Designing a minibinder against homoserine O-acetyltransferase

The site on homoserine O-acetyltransferase from Succinatimonas hippei posed a mixed chemical problem. Its helices and loops set nonpolar side chains among charged and polar groups, and burying such a surface costs the polar groups their water. Every structure and every effect on binding described here came from computation, with nothing measured at the bench.

Target sequence: MPINIPNGLPAASVLAGEQIFVMTEERATHQDIRPLTLLFLNLMPKKIATEIQYMRKLSNTPLQVNIDLLRVDKHISKNTPQPHLDTFYKDFEEIEGRNYDGMIITGAPLDQIDFSDVTYWDKLEKIITWSKEHVTSTLFSCWGVAAGLKIFYDLPLINRKEKLSGVFLHHTAQSLNPLIRGFDDTFLAPHSRFIDFPSDVIRKHTDLEILADSEITGMFLAATPDRRQVFVTGHPEYDATTLSDEYRRDLAAGKDPKLPENYFPHDDPTQIPSCVWRSHASLLFGNWLNYYVYQITPYKW

Starting binder: SRRYISLEEFRELIRELAEKAKNGTDMSEVIEELRRYRISESLLDDFFEIIYEVAKEFGIDYISFLEMLFRALQNQ

Backbone model:
């Protein structure tokens, strides 16, 4: 909720210098409060679980948010009932003529294959390219980050020999960028990926502002200077048990997985883990909605 | 407190619900048994696939079956 401050009051200048959104008297009389419309491109095979994870984060806001669900290909659905997709998901051709205030592009279980081997790559590239003209701010998650970096910066995959899995400490950048407004100087976030995003490679080859990273996880959060693309390499949307369920799935599949780091109490997989990233995750999505989606979005499309 | 339901246990309960729905029989005991369990969010897609498979098996419309189930679970 923006604070309405008279022009010339010293607090208006101080808060503006801190990049806190402050309405002036003139702008406040022209502010239109409208519902946000988001596009959710779900690349995960377990679509229902992923929907709930992200919608929970997107629901913690006083803004009204409408969500269109997008599938990349009508025929790619291995772990979701077809009636769910047919009922709730749109194909790109149905929405190609629309504009959106924000978009989320999820991860996918594609970490260990080349982009050229992704069966829907051409459609995905078309959608991501389309979003530059039709979406105010797009948030890329995990493997979606790799796809976005390839398309916008021609960066190749950097593969890991071992999965990065667990809960890790990150350092918040010294920046007034509103995506990190209210972050502590350090915070915890989960990761689950076979791809690296080294901070030095990102700094060298992109114009991204890195807003949070770690020596262990590399880049966690970054944004373009125009704030229209946001990259989140971890999984702040995960619930307390998501890493546990992934571990048990891999164990049952005979993959001999290592325990997620810093996750199970006493490294005992029979114990119930806590969610120690919920607050910063909620704040990240709230800041994105309020400062990148709402406040940057054109008043009229 | 409550333990997590397995996929097999869930399938058995959903088949019992579908049979009772098809026969017009009281379903309250099966609903109460379902309430005794926790459901893992990361397995929700597998649980909904089970609901879809059972609905097909009994000739029940999937969306209608879901609406019935959600209404029954919300009446707590």
């Amino acid at each position: 909720m923006p604070i309405n401050i008279p022009n010339g009051l010293p607090a208006a200048s101080v808060l503006a210098g801190e990049q806190i959104f402050v309405m002036t008297e003139e702008r406040a009389t022209h502010q239109d409060i409208r519902p946000l419309t988001l596009l959710f491109l779900n690349l995960m095979p377990k679509k229902i679980a992923t929907e709930i994870q992200y919608m929970r984060k997107l629901s913690n806001t006083p803004l009204q948010v409408n969500i269109d669900l997008l599938r990349v290909d009508k025929h790619i659905s291995k772990n979701t009932p077809q009636p769910h997709l047919d009922t709730f998901y749109k194909d790109f051709e149905e929405i190609e003529g629309r504009n959106y205030d924000g978009m989320i592009i999820t991860g996918a279980p594609l970490d260990q294959i080349d982009f050229s081997d992704v069966t829907y790559w051409d459609k995905l590239e078309k959608i991501i390219t389309w979003s530059k003209e039709h979406v105010t701010s797009t948030l890329f998650s995990c493997w979606g980050v790799a796809a976005g970096l390839k398309i916008f910066y021609d960066l190749p995959l950097i593969n890991r020999k071992e999965k990065l899995s667990g809960v890790f400490l990150h350092h918040t950048a010294q920046s007034l960028n509103p995506l990190i407004r209210g972050f502590d100087d350090t915070f915890l976030a989960p990761h689950s990926r076979f791809i690296d995003f080294p901070s030095d490679v990102i700094r060298k080859h992109t114009d991204l502002e890195i807003l949070a990273d770690s020596e262990i996880t590399g880049m966690f959060l970054a944004a373009t200077p125009d704030r229209r693309q946001v990259f989140v390499t971890g999984h702040p949307e995960y619930d307390a048990t998501t890493l546990s369920d992934e571990y048990r799935r891999d164990l049952a599949a005979g993959k001999d997985p290592k325990l997620p780091e810093n996750y199970f109490p006493h490294d005992d997989p029979t114990q119930i883990p806590s969610c120690v990233w919920r607050s910063h995750a909620s704040l990240l999505f709230g800041n994105w909605l309020n400062y990148y989606v709402y406040q940057i979005t054109p008043y009229k499309w | 407190s409550r333990r997590y339901i397995s996929l097999e246990e869930f399938r058995e309960l959903i088949r019992e619900l579908a049979e009772k729905a098809k026969n017009g029989t009281d379903m309250s005991e099966v609903i109460e048994e379902l309430r005794r369990y926790r459901i893992s969010e990361s397995l929700l897609d597998d649980f909904f696939e089970i609901i879809y498979e059972v609905a097909k098996e009994f000739g029940i419309d999937y969306i209608s079956f879901l609406e019935m189930l959600f209404r029954a679970l919300q009446n707590q």

The 76-residue starting design, which could not be placed reliably on the target, served as the first running best.

1. The Arg38Tyr, Ser40His and Phe48Tyr mutant was predicted to bind about as well as the running best, and was set aside. Tyr48, in the binder's third helix, lay against target Pro10 and Ile48. In the preceding loop, His40 grazed target Thr241 and Asp245, while Tyr38 found no lasting partner.

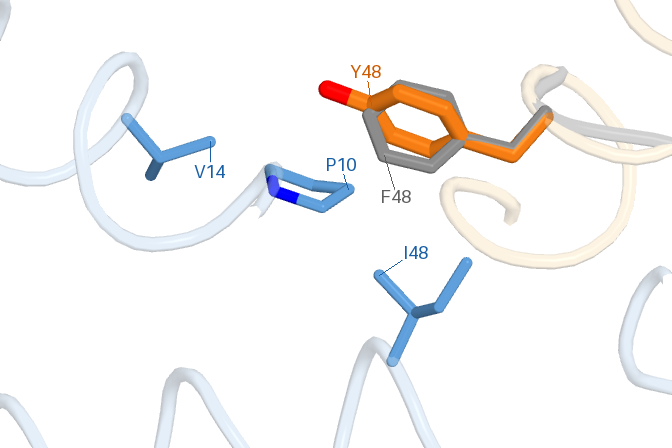
Phe48Tyr near target Pro10, Val14 and Ile48, with the old side chain gray, the new one orange and target residues blue. Each close-up shows one of several predicted models, with close polar atoms joined by dashes; the text goes by what most predictions agree on, which may be fewer bonds.

2. With Asp45Thr and Tyr52Phe in the third helix and Tyr62Trp in the fourth, the target was expected to be held more weakly. Neither this mutant nor its parent settled into a trustworthy pose, so contacts could not explain the loss or assign it to one edit.

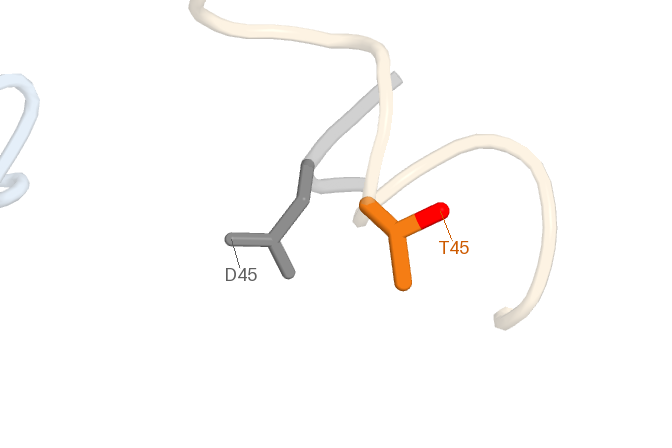
Asp45Thr, with no target residue close enough to draw.

3. For Leu44Met, the computed call was better. Where the parent had no dependable placement, Met44 in the third helix rested on target Ile48 and Ile52. Its unbranched, flexible side chain probably fitted these isoleucines more easily than the forked leucine did. This mutant became the running best.

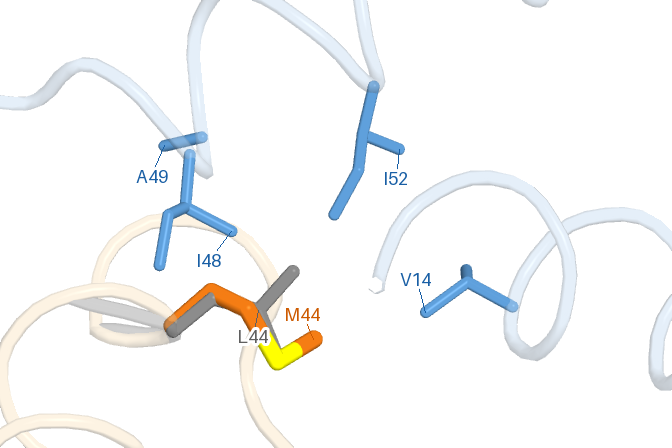
Leu44Met beside target Val14, Ile48, Ala49 and Ile52.

4. Asp45Trp gave a far lower predicted affinity than the running best. Binder Asp45 had hydrogen-bonded to target Thr80 and to the backbone of Lys47, Ile48 and Ala49, an arrangement typical of a carboxylate capping the exposed amides at the start of a helix. A bulky indole could not accept such bonds, and the pose became uncertain.

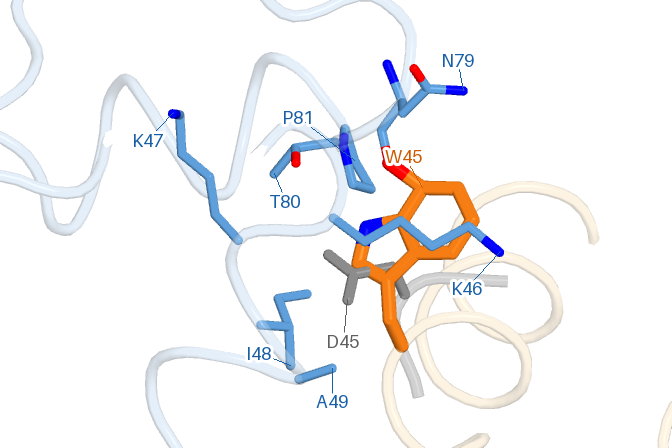
Asp45Trp with target Lys46 to Ala49 and Asn79 to Pro81.

5. The Phe70Tyr mutant was no different in modelled binding, and was not kept. This fourth-helix ring moved from target Pro10 and Ser13 to Asn7 and Ala12. Elsewhere, binder Ile63 picked up target Phe88, while binder Asp46 lost its salt bridge to target Lys46. These and other shifts apparently cancelled.

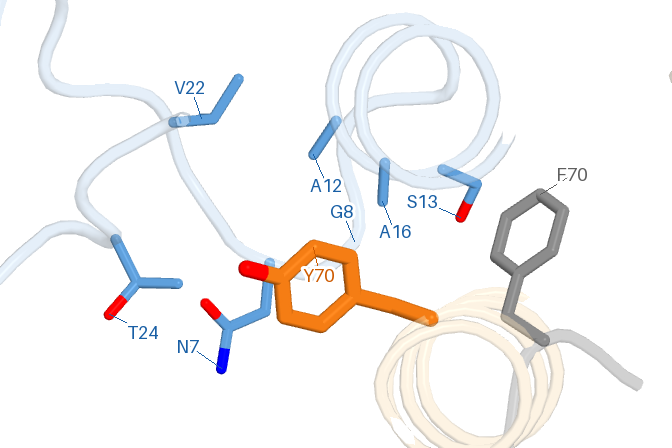
Phe70Tyr near target Asn7, Gly8, Ala12 and Ser13.

6. Phe48Arg was predicted to loosen the hold on the target greatly. Binder Phe48 had nestled among target Pro10, Ile48 and Pro81, whereas the arginine mutant could not be positioned with confidence. Those nonpolar neighbours presumably offered nothing to repay the cost of burying a charge.

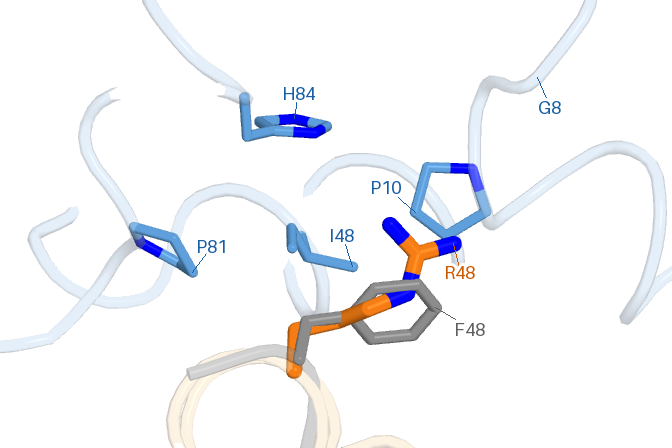
Phe48Arg among target Pro10, Ile48, Pro81 and His84.

7. For Asp45Leu, the prediction was far worse, and the binding mode was again poorly defined. Leucine is close to aspartate in shape but has no side-chain oxygens, so bulk alone seemed an unlikely explanation here. The lost hydrogen bonds to the target's backbone and Thr80 were the likelier cause.

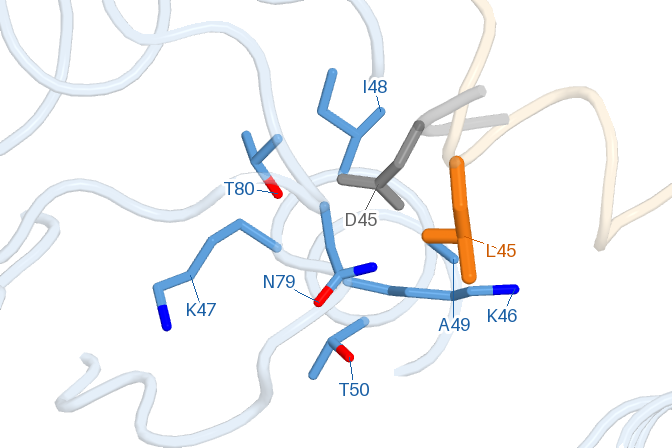
Asp45Leu alongside target Lys46 to Thr50, Asn79 and Thr80.

8. Arg2Lys left the computed affinity similar, and the running best stood. Neither side chain in this loop at the binder's amino terminus engaged the target consistently, and the charge was unchanged.

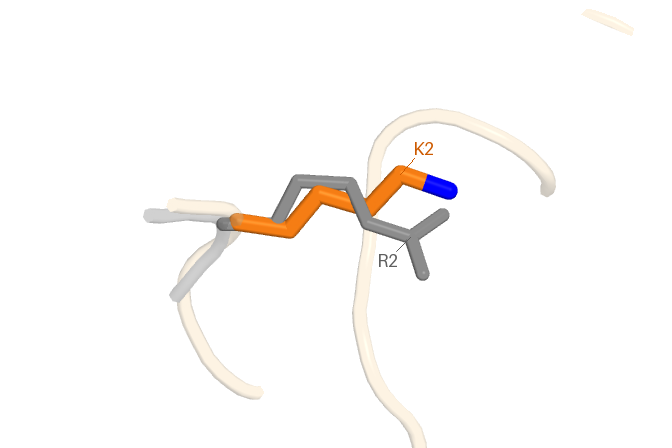
Arg2Lys, with no target residue within drawing range.

9. The Ser40Asn, Ser42Asn and Leu66Val mutant was predicted to be a far stronger binder. Loop residue Ser40 had only brushed target Asp245, but Asn40 hydrogen-bonded to it. Ser42 had bonded to target Asp245 and, through backbone, Lys46; Asn42 bonded to Thr241, Thr242 and Asp245. Binder position 66 stayed off the interface, and binder Tyr62 gained target Pro81. The longer amides, able to donate and accept, plausibly suited this polar patch, though no edit was tested alone. All three were carried forward.

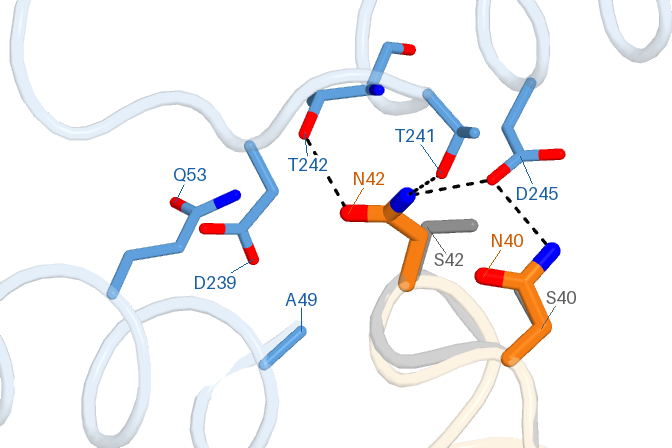
Ser42Asn and Ser40Asn near target Asp239, Thr241, Thr242 and Asp245.

10. With Glu49Met, the target was expected to be held more tightly. The third-helix glutamate had only skimmed target Thr80 and Pro81, whereas methionine lay along Asn79, Thr80 and Pro81. A long, uncharged chain could probably cover this loop without the cost of dehydrating a carboxylate. Met49 joined the running best.

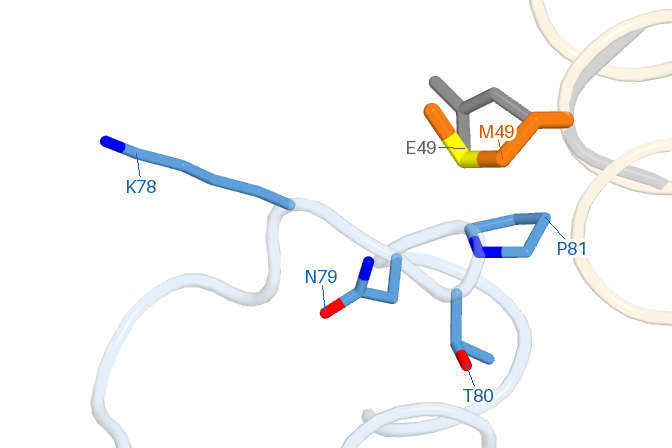
Glu49Met beside target Lys78, Asn79, Thr80 and Pro81.

11. For Met49Val, the computed call was worse, so methionine stayed. Valine still met target Thr80 and Pro81 but fell short of Asn79. Reach seemed to matter as well as nonpolar character, and a β-branched residue may also have suited the binder's helix less.

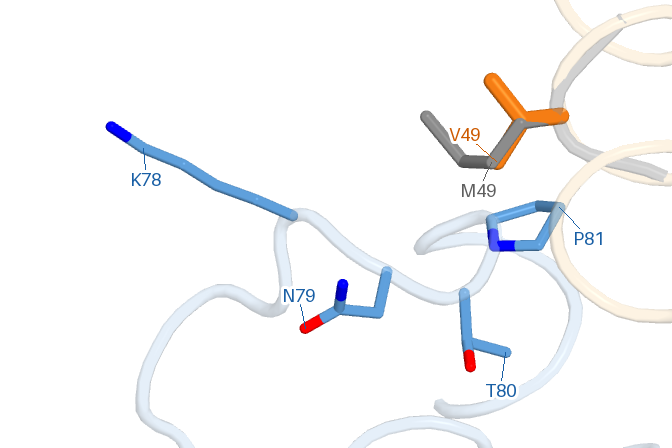
Met49Val with the target loop from Lys78 to Pro81.

12. Glu41Arg lowered the predicted affinity and was dropped. In the binder's loop, Glu41 had formed a salt bridge with target Arg56 while lying near the like-charged Asp239. Arg41 paired with target Glu18 instead but came close to Arg56. Repulsion between the arginines may have outweighed the new pairing.

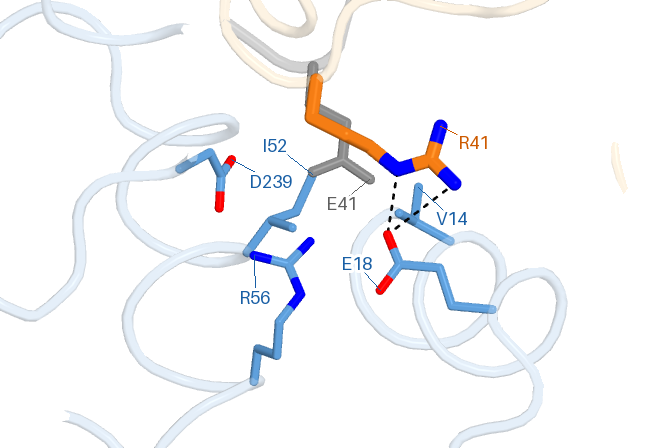
Glu41Arg among target Glu18, Ile52, Arg56 and Asp239.

13. The Asp45Thr mutant, this time a single edit, was a weaker binder in the prediction. Threonine hydrogen-bonded to the backbone of target Lys46, Ile48 and Ala49, but lost aspartate's bonds to Lys47 and Thr80, and binder Phe48 slipped off target Pro81. A hydroxyl seemed only a partial substitute for the carboxylate, consistent with a milder loss than leucine or tryptophan had caused.

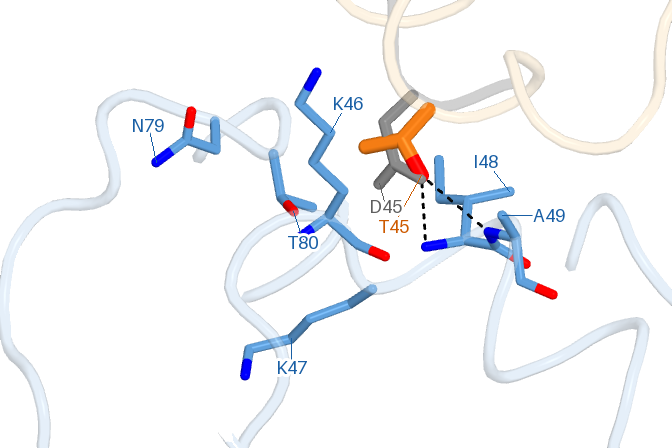
Asp45Thr with target Lys46 to Ala49, Asn79 and Thr80.

14. Phe48Met was expected to tighten the hold on the target. In the running best, Phe48 now touched only target Ile48 and Pro81; methionine reached Pro10 as well. Binder Tyr62 also gained target His84, and binder Ile63 gained Phe88. A pliable nonpolar chain may have let the fourth helix settle closer than the rigid ring allowed. The edit was kept.

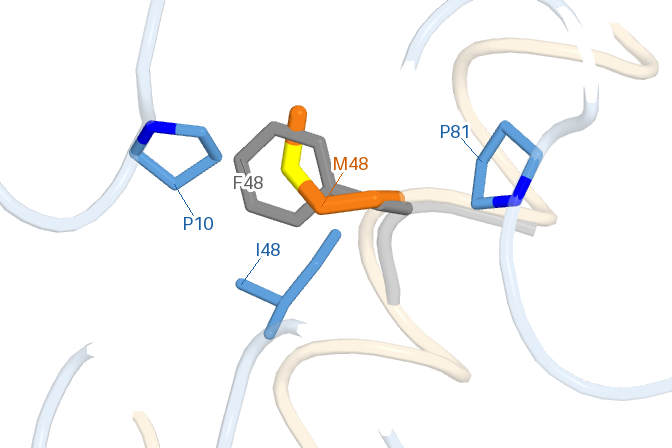
Phe48Met among target Pro10, Ile48 and Pro81.

15. For Glu41Val, the prediction was little difference, and glutamate remained. Valine gave up the salt bridge to target Arg56 and close contact with Val14 and Ile52, making only glancing contacts. It also removed a negative charge near target Glu18 and Asp239, which may have offset those losses.

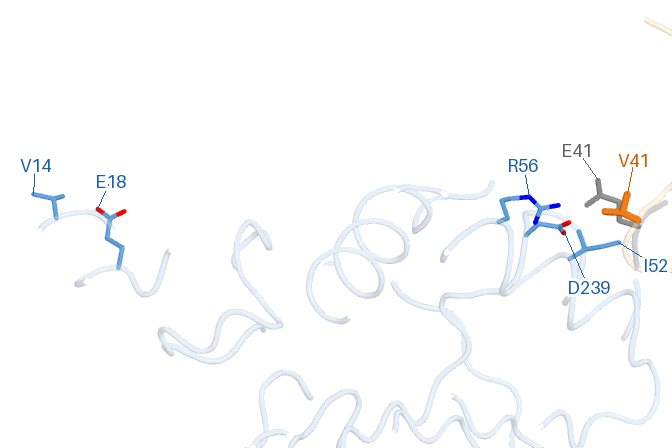
Glu41Val near target Val14, Glu18, Ile52, Arg56 and Asp239.

16. Ser6Thr, Arg15Glu and Leu43Tyr together gave a similar computed affinity and were not adopted. Binder positions 6 and 15 had no stable contact before or after. Loop residue Leu43 had grazed target Lys46, whereas Tyr43 leaned on and hydrogen-bonded to Asp245, while binder Ile63 lost target Pro83. The new bond brought no evident net gain.

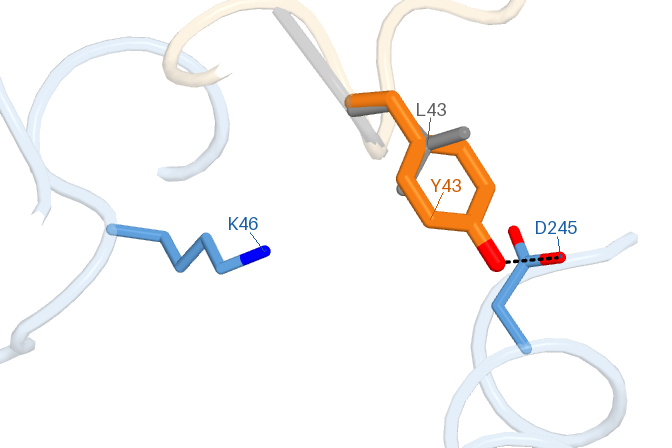
Leu43Tyr with target Lys46 and Asp245.

17. The Tyr62His, Glu67Leu and Phe70Leu mutant was predicted to be a far weaker binder. In the fourth helix, Tyr62 had covered target Pro81, Pro83 and His84, Phe70 had covered Pro10 and Ser13, and Glu67 had just reached Gly8. No reliable pose survived. Losing large aromatic faces against prolines was a plausible cause, but the edits could not be separated.

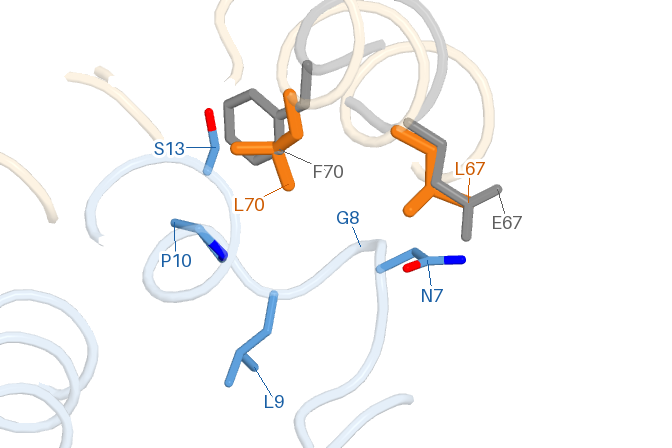
Phe70Leu and Glu67Leu near target Asn7 to Pro10 and Ser13.

The best design overall was mutant 14, carrying Ser40Asn, Ser42Asn, Leu44Met, Phe48Met, Glu49Met and Leu66Val. Its modelled interface was well defined, and it was predicted to bind far better than the start.

Final binder: SRRYISLEEFRELIRELAEKAKNGTDMSEVIEELRRYRINENLMDDFMMIIYEVAKEFGIDYISFVEMLFRALQNQ

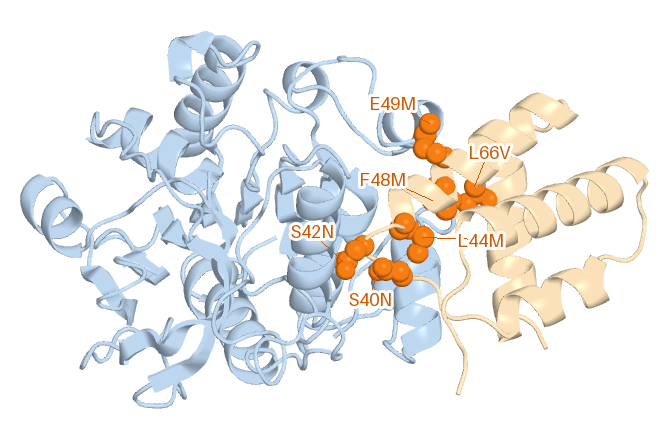
The final complex, with the target pale blue, the binder pale orange and side chains that differ from the start as orange spheres.

The predictions favored a small carboxylate at binder position 45, facing the target's Lys47 to Ala49 backbone and Thr80. Around it they favored flexible, nonpolar methionines: at 44 against target Ile48 and Ile52, at 48 against Pro10, Ile48 and Pro81, and at 49 along Asn79 to Pro81. Asparagines at binder positions 40 and 42 appeared to suit the polar patch of target Thr241, Thr242 and Asp245, although that evidence came from a combined mutant.

Binder Tyr52, Tyr62 and Ile63 covered the target's surface from Pro81 to Phe88, and binder Asp46 paired with target Lys46, though none was tested alone. Binder position 70 accepted phenylalanine or tyrosine, and 41 glutamate or valine. The predictions argued against replacing Asp45, placing arginine at 41 or 48, shortening 49 to valine, or changing Tyr62, Glu67 and Phe70 together to histidine and leucines.